Residue substitutions in a minibinder against RecX

The target is the regulatory protein RecX from Prevotellaceae: MADNNQYYQWATSRCAQKEYCRSEIAKKLLAKGATPDEVDDTLGRLEAESYIDEARYARAFVNDKFRFDHWGRIKIRYALRQKGVSDFDTDDALALIDDDDYRQALADFIASRRRTTKGDTPYAVNQKIARAAITRGFEPQMVFDALSVE

The starting design is a 73-residue minibinder: SIEEIIAELKSRYDFKLEELAPEVLDLQFKLGDKISNVFFDVTTGKLWLILGDPNDKAAKAAYEDFKKLLAAQ

Structure prediction before any mutation:
Amino acid sequence: MADNNQYYQWATSRCAQKEYCRSEIAKKLLAKGATPDEVDDTLGRLEAESYIDEARYARAFVNDKFRFDHWGRIKIRYALRQKGVSDFDTDDALALIDDDDYRQALADFIASRRRTTKGDTPYAVNQKIARAAITRGFEPQMVFDALSVE
Amino acid sequence: SIEEIIAELKSRYDFKLEELAPEVLDLQFKLGDKISNVFFDVTTGKLWLILGDPNDKAAKAAYEDFKKLLAAQ
């Protein structure tokens, strides 16, 4: 009880430097010796004052992973789920990706991989590219549609 | 269930199973040095067949059986 303000002050200092989700702060507080009740109290205070915001976190995460790491939506969704971010906030954040930008990102990925992928036949090359694009988190329907056009 | 369908296909065919991405399965059929793939998207229920060898009968048969087993669910 007396240590809740210490955990709060520590957490606000972290949040001033970087965007965190609930689970990331919870994990750090537990590692510092906070009880589950102290974690919940601290998280509640942080949320009430907008130091953490799950929807804001999801939007920042989606933008970062799509734009700079070139992840498809399947990979982004899974990563947010593993962080405990709700499907609602994840879906809202993913919906902000422009459809044309997403299709172009997939097309760029395929074109880039086609320049470097080796195979004995054209279909062996396409097989490897499809697997790579799906592993990057692009939806199979979109991947196979894009390859059939190309 | 999908686990039951995979188990049934494993009883009939020799393939390597990989979860290529969350809820996306790749059943890999080897014929000589060529690989054919049956891709399955658990979320949409859709299948795709990509043949490494156009004559890979096991991969073709597994693809058709997978479709039938899904329809029986």

All structures and binding effects described here are predicted by computation, not measured in a laboratory.

The first candidate is P22→G + K30→P. Binder loop residue P22 rests against target I74 and Y78, while K30, in strand 2, makes no lasting contact. Modelled in complex with the target, the variant is seemingly a much weaker binder. G22 only grazes Y78, and P30 stays out of the interface. Glycine may loosen the loop and proline may disrupt the strand, but their effects cannot be separated.

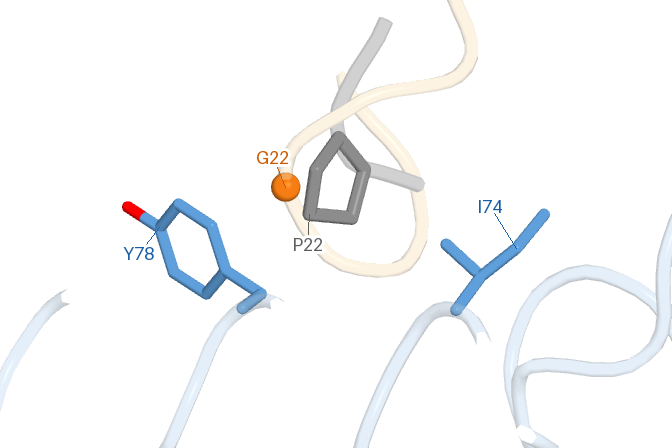
P22→G near target I74 and Y78, with the old side chain in gray, the new in orange and target residues in blue. The close-ups each come from a single predicted structure, whose polar contacts are dashed; a bond that most other predictions lack is treated as absent in the text.

A21→I + F39→M replaces a strand 1 alanine touching target I134 and a strand 3 phenylalanine lying against target R131 and F144. The predicted effect is unfavorable for binding. The binder shifts, with I21 meeting target T135 and M39 meeting target I134 and P140. Either the added bulk at 21 or the missing ring at 39 could be responsible.

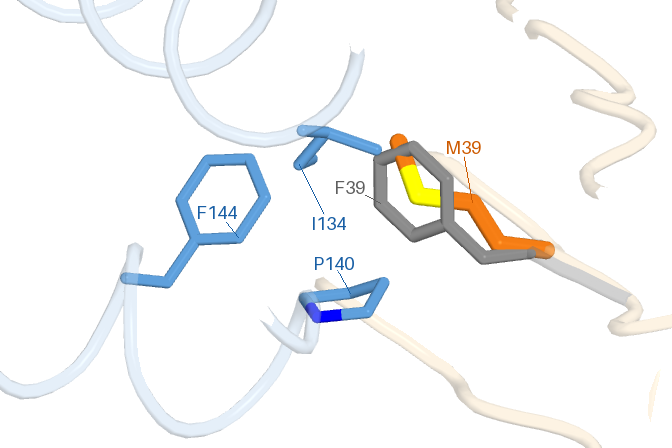
F39→M with target I134, P140 and F144, the old binder overlaid on the new pose.

L20→Y changes a strand 1 leucine that sits against target R131 and I134. Under this variant, interaction with the target is expected to be strongly disfavored. Y20 hydrogen-bonds to the I134 backbone, but the binder moves and its E18 loses a salt bridge to R131. The ring is probably too large for the space leucine occupies.

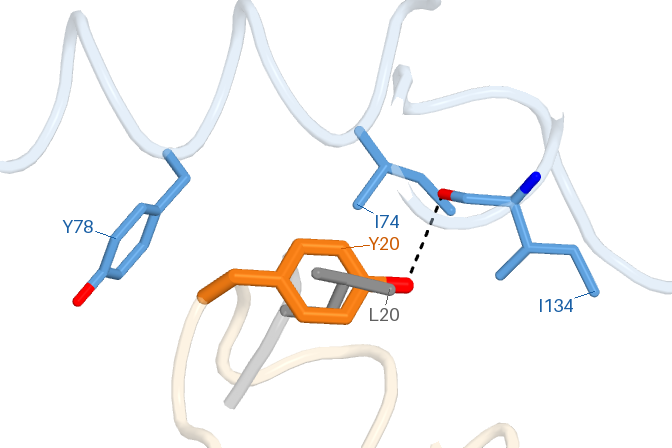
L20→Y with target I74, Y78 and I134, the old binder overlaid on the new pose.

I35→F alters a strand 3 residue whose backbone hydrogen-bonds to target Q127. The prediction flags a possible affinity loss. F35 keeps the same bond, so the contacts do not explain the decline.

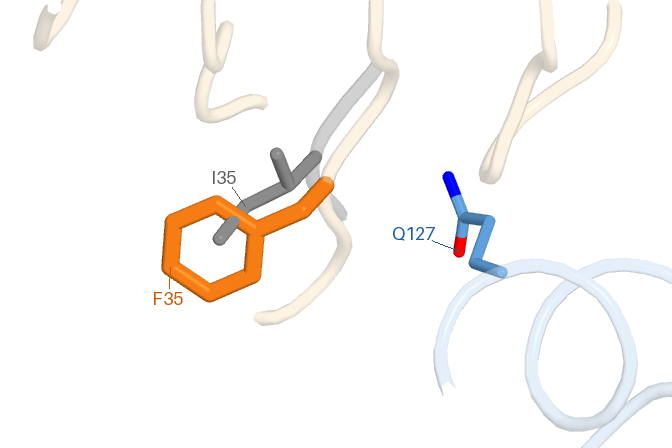
I35→F beside target Q127.

Q28→E replaces a strand 2 glutamine that only brushes target R131. The modelled variant is seemingly a stronger binder and becomes the parent sequence. E28 forms a salt bridge with R131, joining binder E18 and D26 around that arginine. Glutamate is about the size of glutamine, so the gain probably comes from adding a complementary charge without crowding. Elsewhere, binder L20 gains contact with target T135, and binder I35 loses its bond to target Q127.

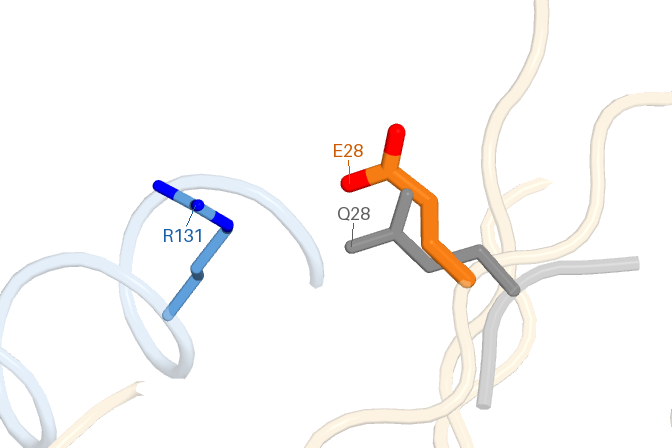
Q28→E beside target R131.

E28→K + G52→L changes that bridging glutamate and a loop glycine that lightly touches target T121, Y123, A124 and Q127. The computed effect is highly unfavorable for binding. The pose changes, with K28 placing a positive charge near target R131 and L52 resting on Y123. Repulsion and crowding at the loop are both plausible causes.

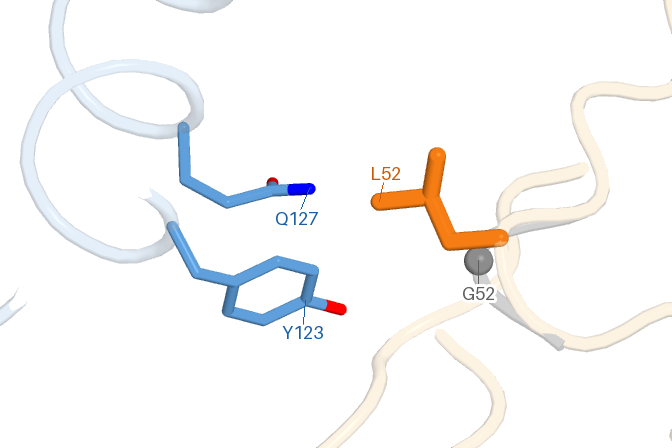
G52→L with target Y123 and Q127, the old binder overlaid on the new pose.

N37→H replaces a strand 3 asparagine that hydrogen-bonds to target Q127. Interaction with the target is predicted to be disfavored. H37 lies against Q127 without that bond, suggesting that the larger ring cannot reproduce the geometry of the amide.

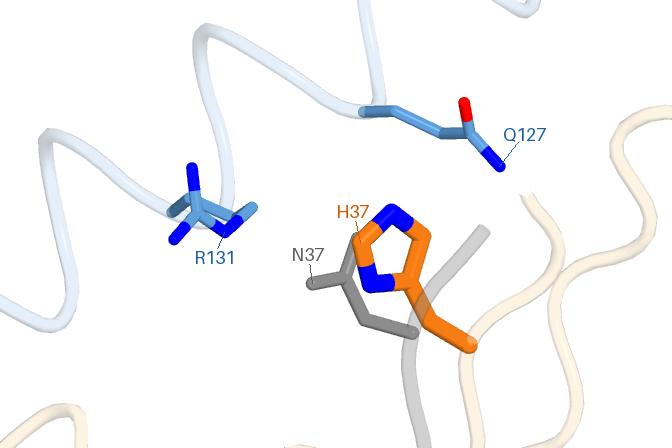
N37→H beside target Q127 and R131.

In E18→K + F39→M, the original strand 1 glutamate pairs with target R131, and the phenylalanine touches target R131, I134 and F144. The calculation flags a possible large loss of affinity. K18 brings like charge close to R131, while M39 retains only I134 and F144. Both substitutions plausibly weaken the hold on the arginine, though neither is tested alone.

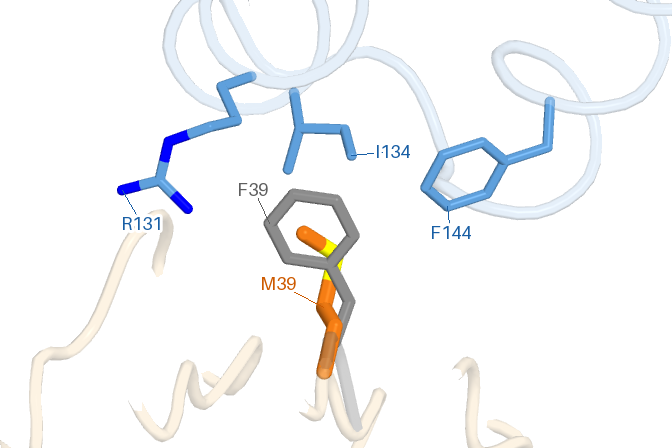
F39→M beside target R131, I134 and F144.

L20→F replaces the leucine that, in the parent sequence, contacts target R131, I134 and T135. In the modelled complex, the variant appears to bind much more weakly. F20 reaches target I74, I134 and T135, but the binder is displaced, and its A21 and P22 lose their respective contacts with I134 and I74. The resemblance to tyrosine points to ring bulk rather than the hydroxyl group.

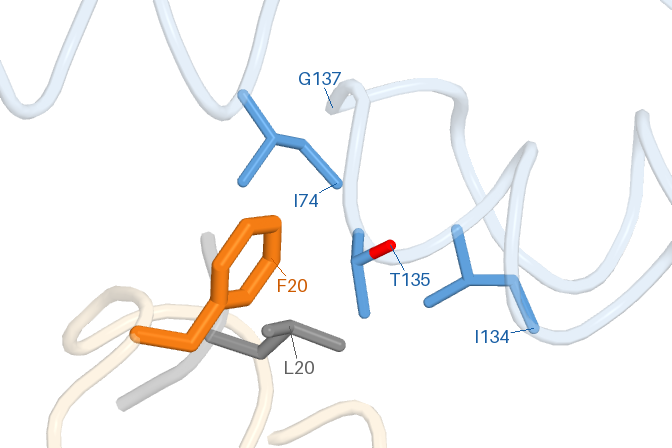
L20→F with target I74, I134, T135 and G137, the old binder overlaid on the new pose.

L20→S exchanges the same leucine, with the same contacts, for a small polar residue. The predicted effect is about neutral for binding, and the parent sequence is kept. The S20 backbone hydrogen-bonds to target T135, and the salt bridge from binder E18 to target R131 disappears. The new bond may offset the losses, and the position seems to tolerate shrinking better than enlargement.

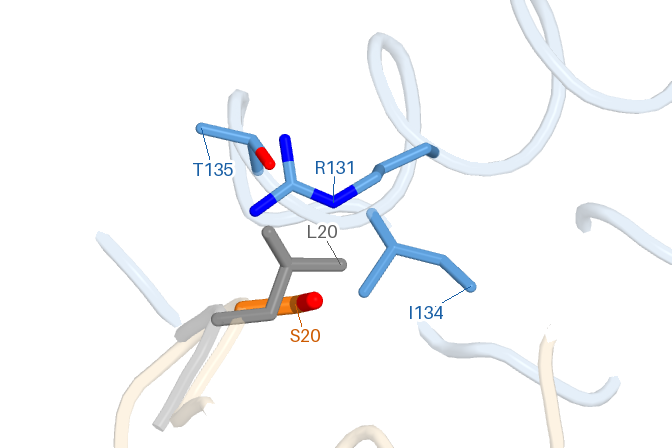
L20→S beside target R131, I134 and T135.

L49→W + G52→W replaces a strand 4 leucine that grazes target F144 and the glycine near target Y123 and Q127. Interaction with the target is expected to be strongly disfavored. W49 finds no stable partner, and W52 only brushes Y123. Salt bridges from binder E28 to target R131 and from binder K34 to target D120 are lost. The large rings probably disturb the fit while contributing little contact themselves.

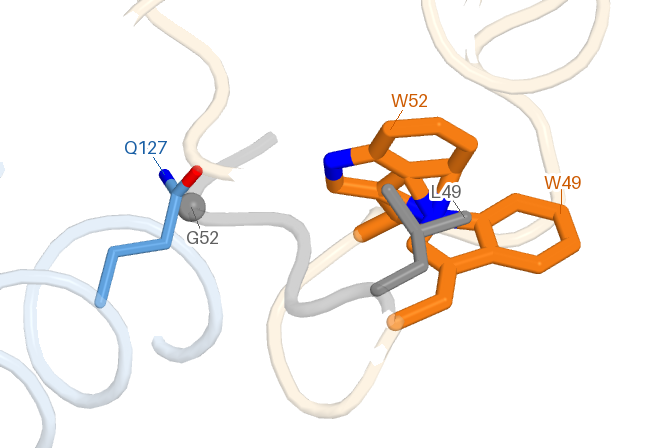
L49→W + G52→W with target Q127, the old binder overlaid on the new pose.

G52→E changes only the loop glycine, which skims target T121, Y123, A124 and Q127. The prediction flags a possible steep drop in affinity. E52 forms salt bridges with target K128 and R131, but the binder repositions, and its E18 and L20 lose their contacts with R131. Together with the leucine and tryptophan candidates, this suggests that the loop needs the small size or backbone freedom of glycine.

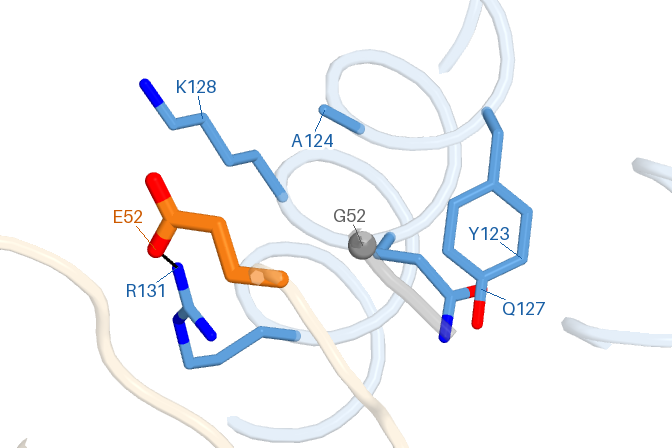
G52→E among target Y123, A124, Q127, K128 and R131.

I35→L + I50→T alters two isoleucines: I35 touches target Q127, and I50, in strand 4, lies against target N126, Q127 and F144. The modelled variant is seemingly a weaker binder. L35 makes a backbone hydrogen bond to Q127, and T50 keeps Q127 and F144 but not N126. Reduced nonpolar surface at 50 may contribute, although the change at 35 could also matter.

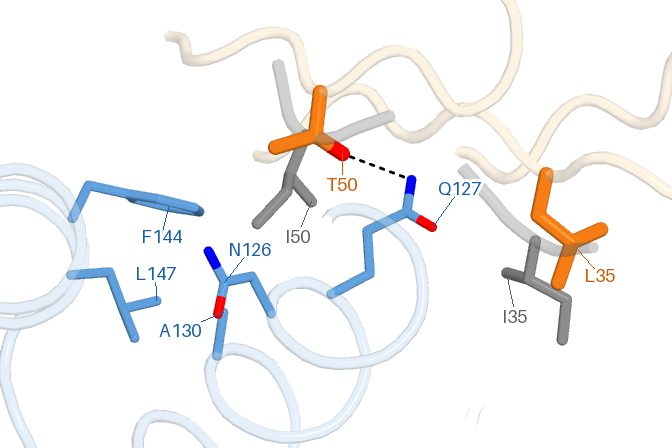
I35→L + I50→T with target N126, Q127, A130, F144 and L147.

P22→Y + I50→T combines the same strand 4 substitution with replacement of the proline that rests on target I74 and Y78. The computed effect is highly unfavorable for binding. In a shifted pose, Y22 holds only Y78, and T50 again lacks target N126. Both candidates without P22 fare very poorly, consistent with proline shaping the loop, but each carries a second substitution.

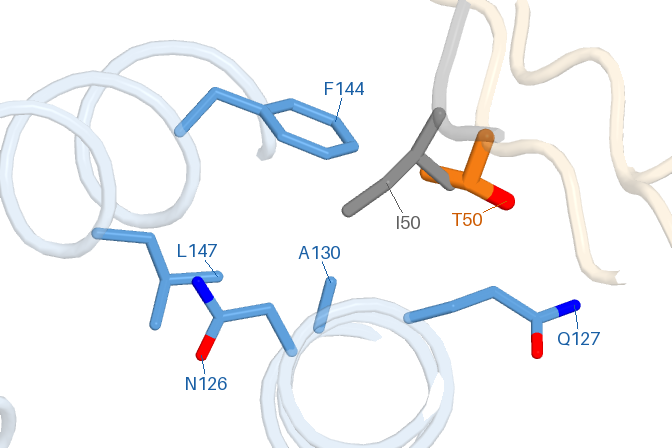
I50→T with target N126, Q127, A130, F144 and L147.

L51→I changes a strand 4 leucine in marginal contact with target Y123. Interaction with the target is predicted to be strongly disfavored. I51 is equally peripheral, yet binder E28 loses its salt bridge to target R131. The local contacts do not account for so large an effect.

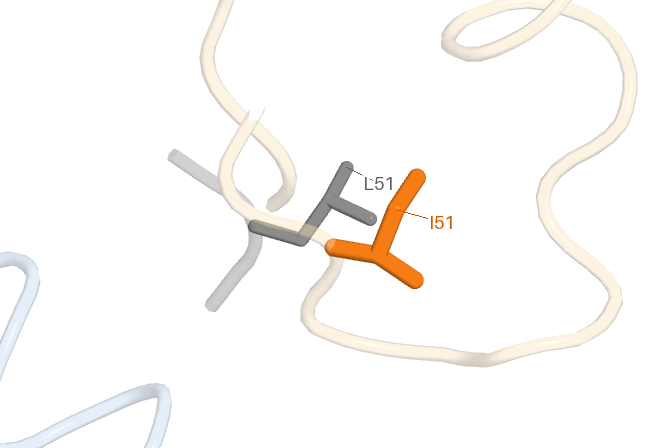
L51→I, with no target residue near enough to be drawn.

D26→N + T43→V replaces a strand 2 aspartate salt-bridged to target R131 and a loop threonine with no consistent target contact. The calculation flags a possible affinity gain, and this candidate becomes the parent sequence. N26 only grazes R131, while V43 settles against target R77 and Y78. The binder shifts, bringing its E23 onto target I74 and Y78 and its K34 onto target Y123. Nonpolar contact from valine may outweigh the lost bridge, especially as binder E18 and E28 still pair with R131, but neither substitution can be credited alone.

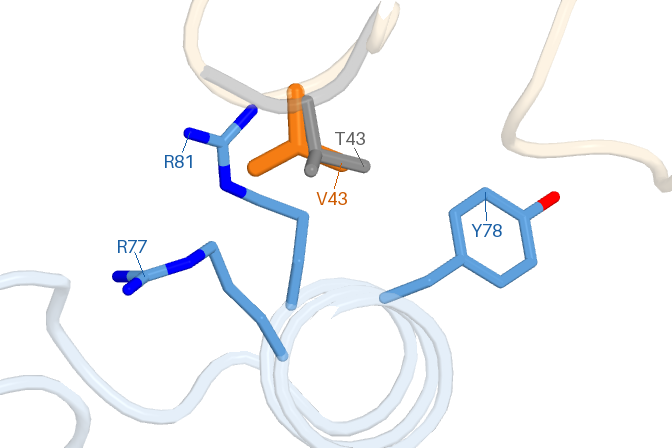
T43→V with target R77, Y78 and R81, the old binder overlaid on the new pose.

E23→A shortens the loop glutamate now lying against target I74 and Y78. Modelled with the target, the variant is seemingly no different as a binder, and it is not carried forward. A23 keeps Y78, and binder V24 gains contact with target I134. The charge and length of glutamate appear dispensable here.

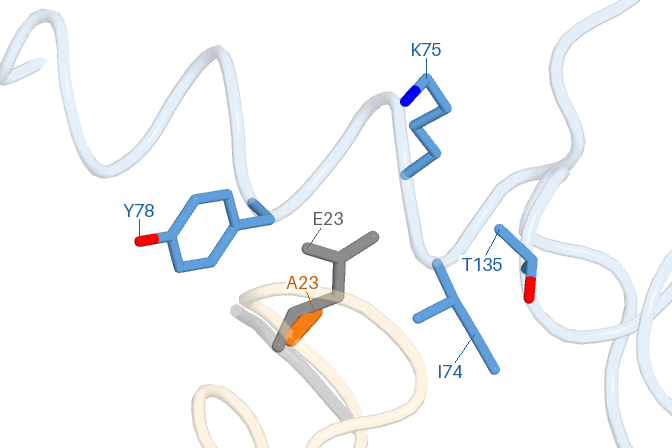
E23→A near target I74, K75, Y78 and T135.

K34→L + N37→S changes two strand 3 residues: K34 rests on target Y123, and N37 now only brushes target Q127 and F144. The predicted effect is highly unfavorable for binding. S37 hydrogen-bonds to Q127, but L34 leaves Y123 and scarcely reaches target D120 and A124. The binder moves, and its I35 loses a backbone hydrogen bond to Y123. Release of this tyrosine may explain the decline, whichever substitution causes it.

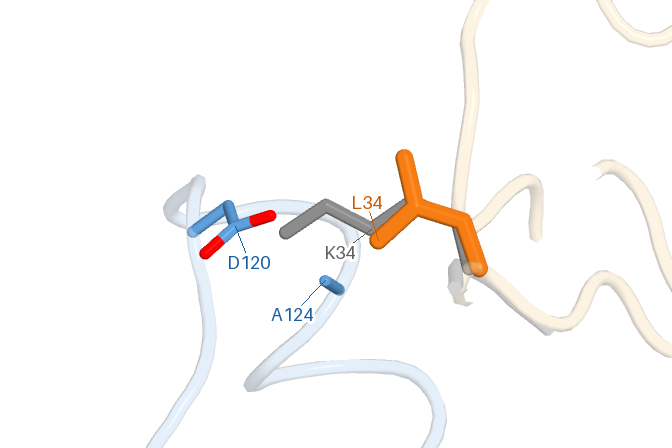
K34→L with target D120 and A124, the old binder overlaid on the new pose.

K34→R + D41→Y replaces the same lysine on target Y123 and a strand 3 aspartate that grazes target I74. Interaction with the target is expected to be strongly disfavored. Y41 meets target P140 in an altered pose, R34 has no steady partner, and the bond from binder I35 to Y123 is again lost. Lysine may suit this site better than either replacement, although neither is tested in isolation.

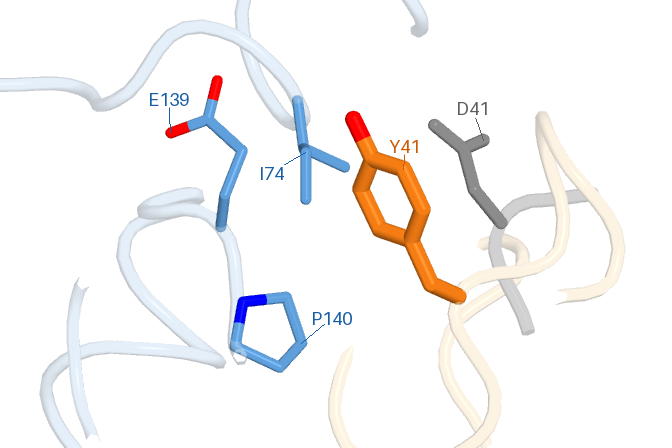
D41→Y near target I74, E139 and P140.

The best design overall carries D26→N + Q28→E + T43→V and is predicted to bind far better than the starting design, with a confidently modelled interface. Its sequence is: SIEEIIAELKSRYDFKLEELAPEVLNLEFKLGDKISNVFFDVVTGKLWLILGDPNDKAAKAAYEDFKKLLAAQ

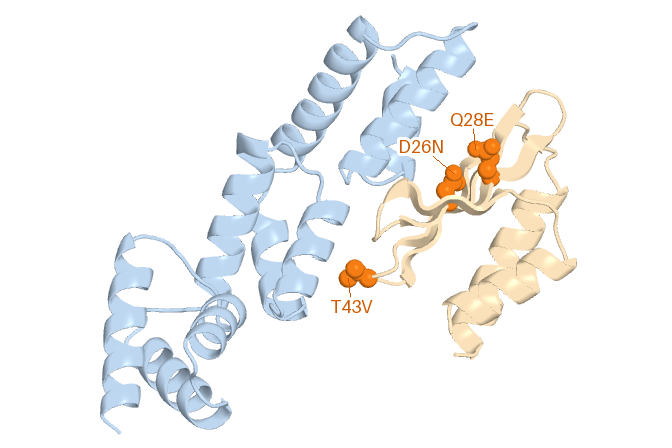
The final complex, with the target in pale blue, the binder in pale orange and side chains that differ from the start as orange spheres.

The predictions favor a binder that meets target R131 with acidic side chains at positions 18 and 28, E28 being the only gain traced to a single substitution. Nonpolar binder residues carry much of the remaining interface: L20 lies on target R131 and I134, F39 on target I134, P140 and F144, W48 on target I74 and E139 to Q141, and I50 on target Q141 and F144. Binder P22 and V43 cover target Y78, with the valine favored in combination with N26. Binder K34 and the backbone of I35 hold target Y123.

The predictions tolerate serine at 20 and alanine at 23. They disfavor aromatic rings at 20 and 35, histidine at 37, isoleucine at 51 and every replacement tried for G52. Paired substitutions also argue, less directly, against positive charge at 18 or 28 and against giving up P22, K34, F39 or I50. A new salt bridge or hydrogen bond is not enough to improve predicted binding, since its value appears to depend on which existing contacts are displaced.